Side-chain recognition in a minibinder for ribosomal protein uL10

The target is large ribosomal subunit protein uL10 from Pseudomonadota.

Target sequence: MDKAQKIAFVKELSETLSGVESIVVAHYAGTTVSELEELRVAMRGEGGYVQVAKNRLAKIAFDGTPYTNLEEFMQGPTILAMGTDVVSAAKVAQKFADDHKSFEIIGGAMGETKLDVAGVEALSKMPSLDELRAKLMGTLTAPATQLVRTINEPGTCLVRVLDAKSKAA

Starting binder sequence: SKALLARRYSRAARIGREYRAKGDNATVADRRKLADAYGDTIDAFDELQADGVVLSKAALIMKIKIMVLRHELMKMIRNH

Structure prediction before any mutation:
């Protein structure tokens, strides 16, 4: 790219970033142009954006935003799915990744918070924001004892505790 | 600790019920109080994970739900 094209890329991405609330970062190697157009259509249907990242230029556009914490994910050919709300990018990108094995989600952000792959998947399972807003912000109905029981499932808890102690020694 | 998480979660749940009961009468201060309680609960999750606890899928979904709820409250505060 020449200097003018680099400046335009950074400017356009920076303008987009000012209007988004969530980003999903993925590797798209092996995903066809036709399949990526499907992703672009699906994201636009939710009011979002898709941008194949020029990683160095994208990092410049991230400067001064909460999204600088995504820079560690931007290795190799990456694509950005960007939502104007906190859930839509995760929902669309996760569904696309489920249907297209070559599309690999690396991580993301919701607002100022960085998410790993499991976090993006969990975010994709949230109800729609219209439903959350309509059914009342701030409702936690499960008892605290139920939450505590689910944190340490017996089999997984034992293995991970032994592994963590081994590393700390 | 798990005990800290349980305590902060229970406090956030109580504040959430109080917030819901106010309905349209909820103020910016009410939203901030609830958002702070969610933040404290998220911090307790983060402390467990920093200590090496791997959250189950169900626990992670609950953490993410609390994070989404907090995000939406903070957005309402900014847009008041």

Nothing here was measured: every structure and every effect on binding is a computed prediction.

The first step is K65→I, in the binder's third helix, where lysine rests against target M126. It would seem that the edit lowers predicted affinity. Isoleucine keeps that contact and binder V68 also reaches M126, so the contacts do not explain the decline. The starting design remains the running best.

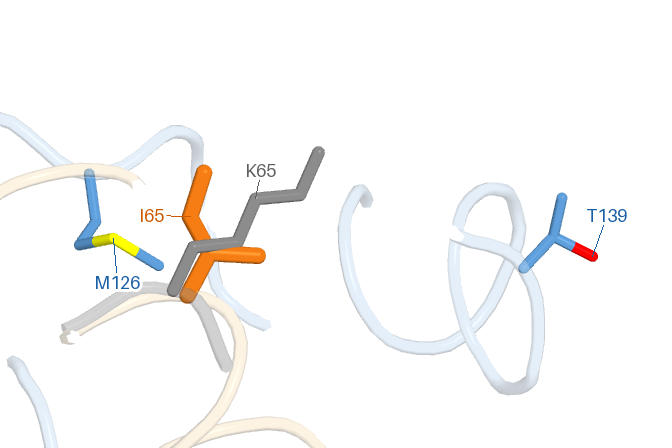
K65→I beside target M126 and T139, with the old side chain gray, the new one orange and target residues blue. Only one of the repeated predictions is pictured each time, with dashes for its possible hydrogen bonds; the text follows the consensus of the predictions, so the two can differ.

L73→V shortens a third-helix side chain that touches target M137. With this edit, the binder likely ranks alongside the running best in predicted binding. Valine finds no lasting partner, which suggests that the M137 contact here contributes little. Leucine stays.

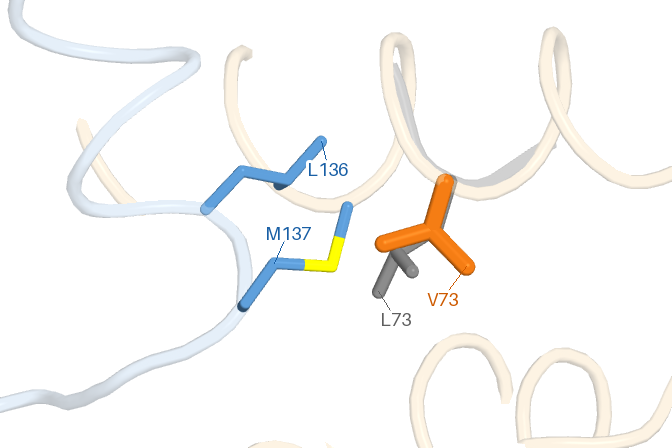
L73→V with target L136 and M137.

F45→L replaces a ring in the second helix that lies against target L147. The variant is predicted to bind less tightly than the running best. Leucine only grazes target I151, and binder I61 loses target A122. The cost may lie in how the surrounding residues settle, and the edit is dropped.

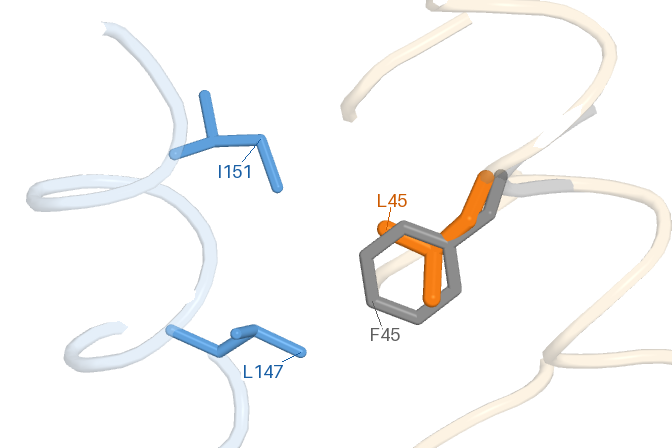
F45→L with target L147 and I151.

V53→I enlarges a loop residue at the fringe of target I151 and N152. Predicted affinity appears to stay where it was. Isoleucine rests against N152 while binder S56 loses target E153, perhaps an even trade. The edit is not kept.

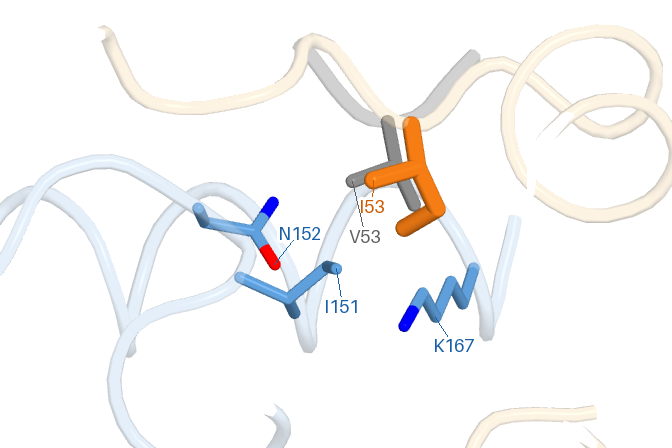
V53→I with target I151, N152 and K167.

E72→K reverses a charge in the third helix. The glutamate forms a salt bridge with target R133, touches L129 and M137, and lies near the like-charged E21. The modelled binder falls far below the running best. Lysine loses the bridge and both nonpolar contacts and puts a positive charge beside R133. Exchanging attraction for repulsion probably explains much of the fall, and glutamate stays.

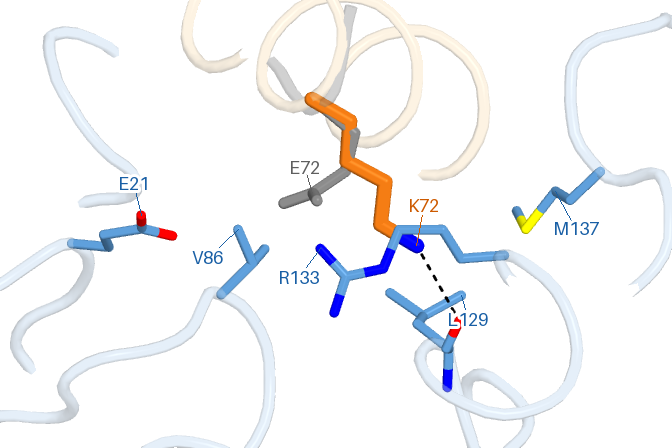
E72→K with target E21, R133, L129 and M137.

F45→Y adds a hydroxyl to the ring that meets target L147. The variant is expected to bind about as tightly as the running best. Tyrosine preserves the contact, although binder S56 loses target E153. The hydroxyl seems tolerated but unrewarded, and is not adopted.

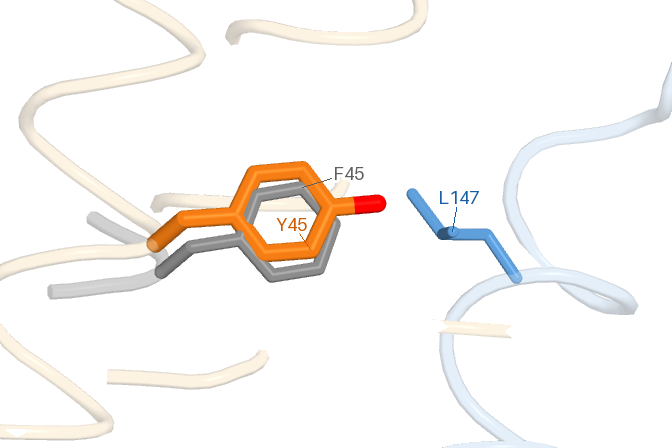
F45→Y with target L147.

V68→Y puts a large ring in the third helix where valine touches target M110. It would seem that predicted affinity drops sharply. The model cannot place this binder on the target with confidence, so no new contacts can be read. Crowding in a space suited to valine is plausible but unproven. The edit is discarded.

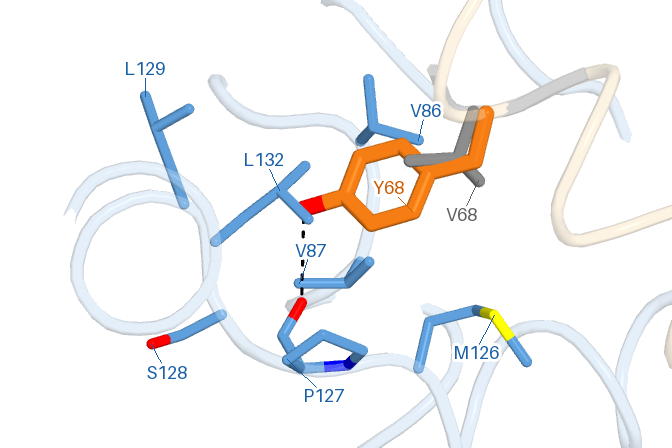
V68→Y with target V86, V87, M126, L129 and L132.

F45→I exchanges the ring against target L147 for a branched side chain. The binder likely ranks level with the running best in predicted binding. Isoleucine holds no stable target contact, while binder A59 gains target T150. The ring's contact with L147 thus seems dispensable, and its loss alone cannot explain the leucine result. Phenylalanine stays.

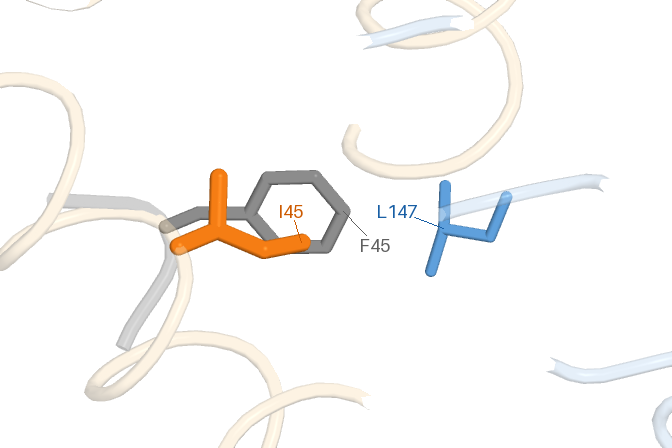
F45→I with target L147.

K75→L removes a third-helix lysine that lies along target E21 and forms a salt bridge with it, while sitting near the positive R133. The variant is predicted to bind less tightly than the running best. Leucine merely brushes E21, and binder S56 loses target E153. The bridge is probably worth more than relief from repulsion by R133, so lysine is retained.

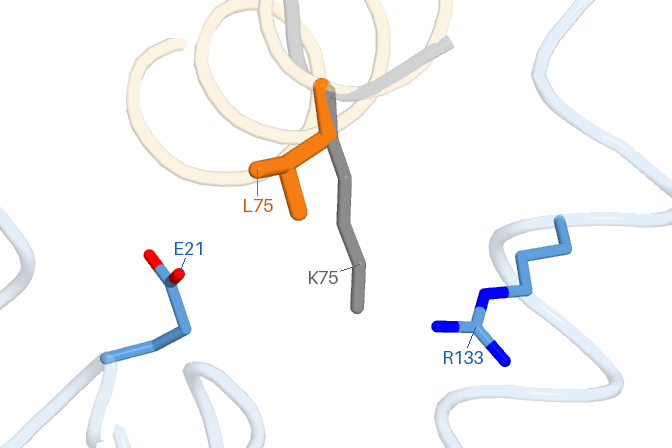
K75→L with target E21 and R133.

E72→N substitutes a shorter, neutral amide for the glutamate paired with target R133. Modelled affinity comes out lower. Asparagine makes only glancing contact with target L129 and L132 and cannot form the salt bridge. Ending the repulsion with target E21 apparently does not compensate, and the edit is dropped.

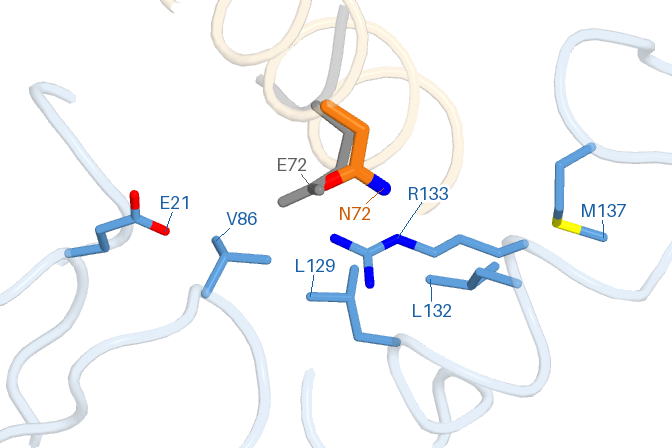
E72→N with target E21, L129, L132 and R133.

E72→Y offers a ring in place of the same glutamate, with its contacts to target R133, L129 and M137. The binder likely ranks below the running best in predicted binding. Tyrosine keeps only L129, and binder Y38 loses its hydrogen bond to the backbone of target G138. Both neutral replacements hurt and the positive one hurts more, which points to a preference for negative charge. Glutamate stays.

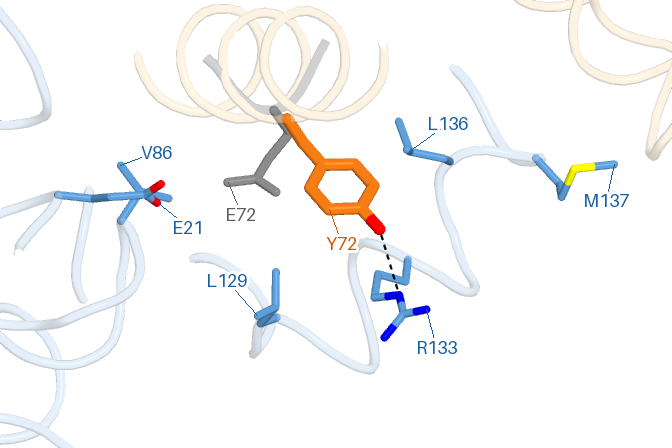
E72→Y with target L129, R133 and M137.

A13→S adds a hydroxyl in the first helix, where alanine just reaches target L140. The variant is expected to bind about as tightly as the running best. Serine forms a hydrogen bond to the L140 backbone, but this may only repay the cost of taking polar groups out of water. It is not kept.

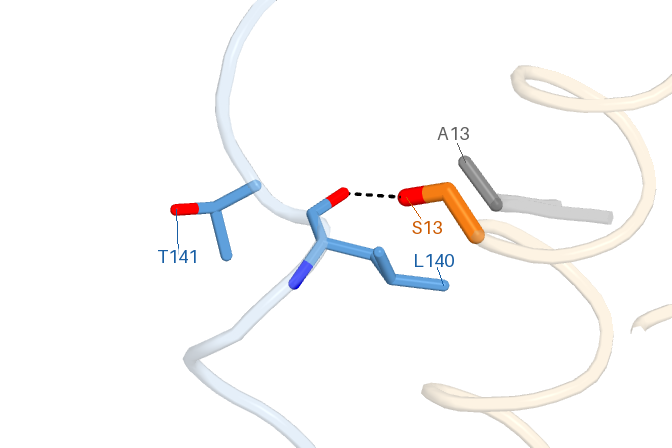
A13→S with target L140 and T141.

A58→G removes a third-helix methyl group that skims target T150. It would seem that predicted affinity is unchanged. Glycine remains in faint contact, and binder S56 now rests against T150. The methyl probably adds little to the interface, but with no gain, alanine stays.

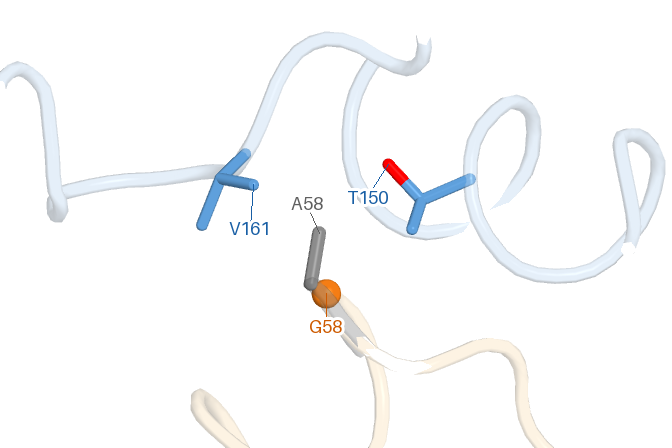
A58→G with target T150 and V161.

I64→Y enlarges a third-helix residue nestled against target A122, L123 and M126. The modelled binder ranks far below the running best. Tyrosine leaves that patch for target L115 and G119. Elsewhere, binder K57 gains a salt bridge with target E121, V68 gains target M126, and S56 loses target E153. The ring probably cannot fit where isoleucine does, and the added contacts fail to compensate. The edit is discarded.

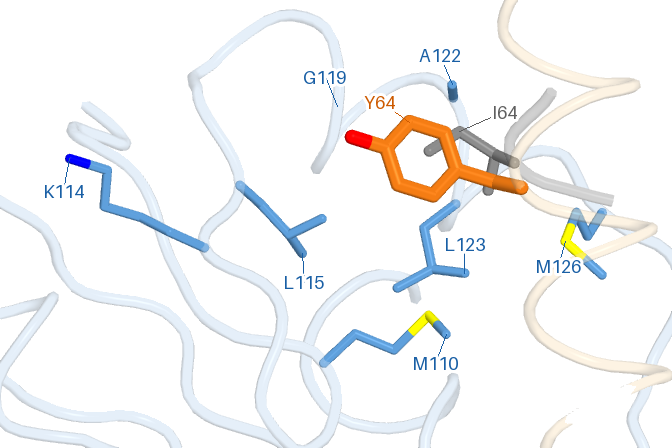
I64→Y with target L115, G119, A122, L123 and M126.

L73→M places a more flexible chain where leucine touches target M137. The variant is predicted to bind about as tightly as the running best. Methionine keeps the contact, yet fares like valine, which lost it, so this position appears permissive. Leucine stays.

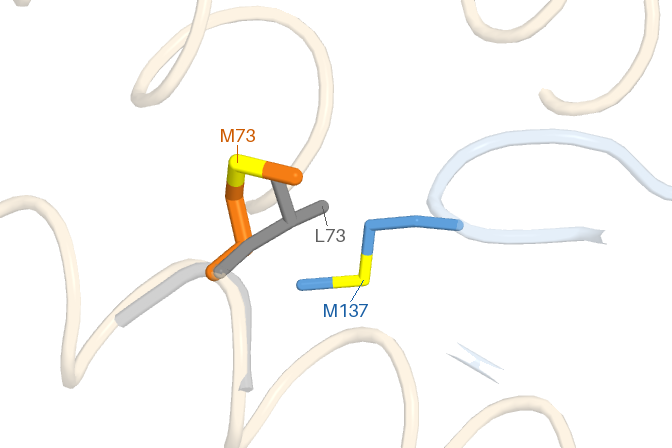
L73→M with target M137.

H71→F replaces a third-helix histidine that forms a hydrogen bond to target E21 and touches V86 and M110. Predicted affinity appears to rise. Phenylalanine gives up the hydrogen bond and lies against target E21, V86 and G111, while both it and binder V68 lose M110. A nonpolar ring may suit the surface around V86 well enough to outweigh those losses. This variant becomes the running best.

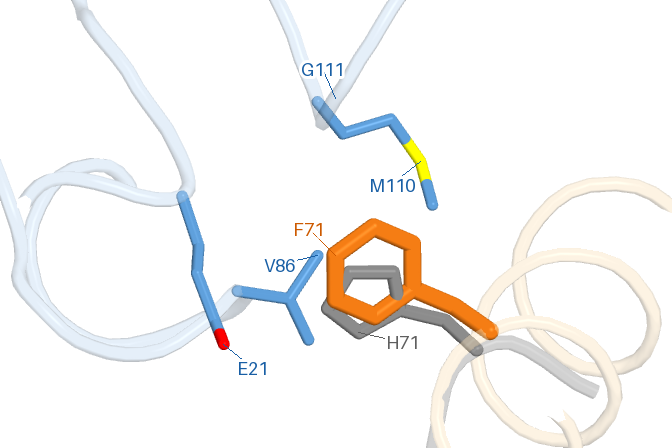
H71→F with target E21, V86, M110 and G111.

K65→Y, made with F71 in place, replaces the lysine resting on target M126. The binder likely ranks above the running best in predicted binding. Tyrosine spans target M126, L132 and L140. Binder F45 and L48 also gain target I151 and S56 gains N152, while A58 loses T150. Since isoleucine reached only M126 and did worse than lysine, the benefit probably comes from the ring's reach and breadth, beyond simply removing a charge. The edit is carried forward into a new running best.

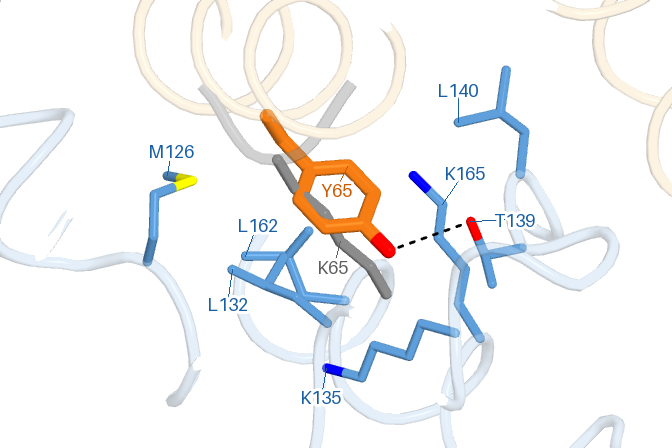
K65→Y with target M126, L132 and L140.

V54→T makes a loop residue more polar at the margin of target I151 and N152. The variant is expected to bind about as tightly as the running best. Threonine, similar in shape to valine, has the same faint contacts, and binder S56 loses target E153. The position is probably too peripheral for this change to matter, and valine stays.

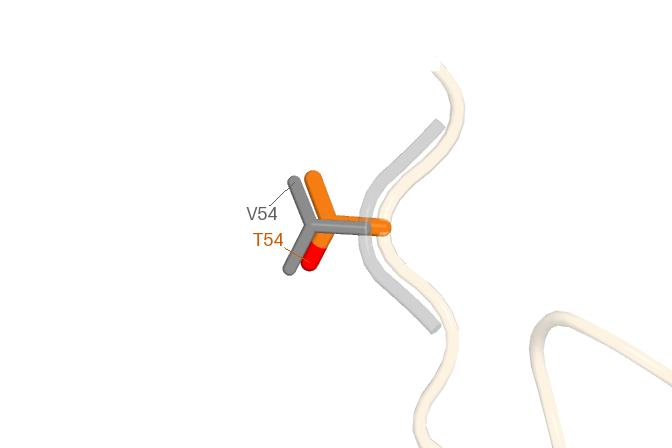
V54→T, with no target residue close enough to be drawn.

The best design overall carries K65→Y/H71→F. It is predicted to bind far better than the start, and its interface is modelled with confidence.

Final binder sequence: SKALLARRYSRAARIGREYRAKGDNATVADRRKLADAYGDTIDAFDELQADGVVLSKAALIMKIYIMVLRFELMKMIRNH

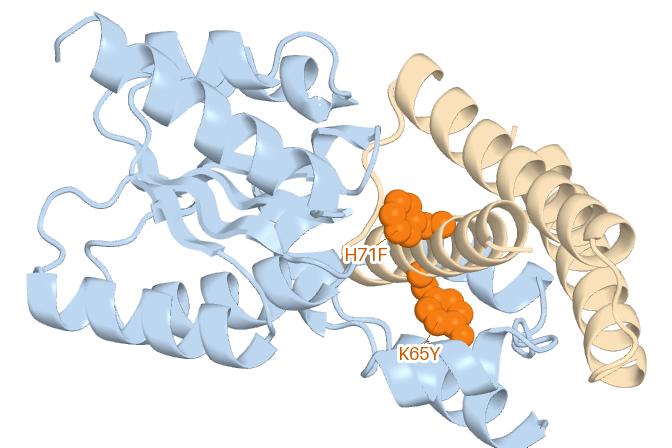
The whole final complex, with the target pale blue, the binder pale orange and the side chains that differ from the start as orange spheres.

The predictions favor a largely nonpolar face on the binder's third helix, with side-chain size matched to each site. Rings do well at binder 65, where tyrosine covers target M126, L132 and L140, and at 71, where phenylalanine meets V86 and E21. Binder 64 and 68, around target A122, L123, M126 and M110, favor the more compact isoleucine and valine. The main things to avoid are tyrosine at either of those positions and lysine at 72, followed by isoleucine at 65 and leucine at 45.

The predictions also favor keeping the charges further along that helix. Lysine at binder 75 pairs with target E21, and glutamate at 72 outperforms every replacement tried, although its salt bridge with target R133 does not appear in the final model.

Binder Y9 against target L140, A142, A144 and L147, and binder L48, L55, S56 and A59 around target I151, also form part of the modelled interface, but their preferences are untested. Binder 13, 53, 54, 58 and 73 tolerate the modest edits tried, and neither an extra contact nor an extra hydrogen bond at these margins improves predicted binding.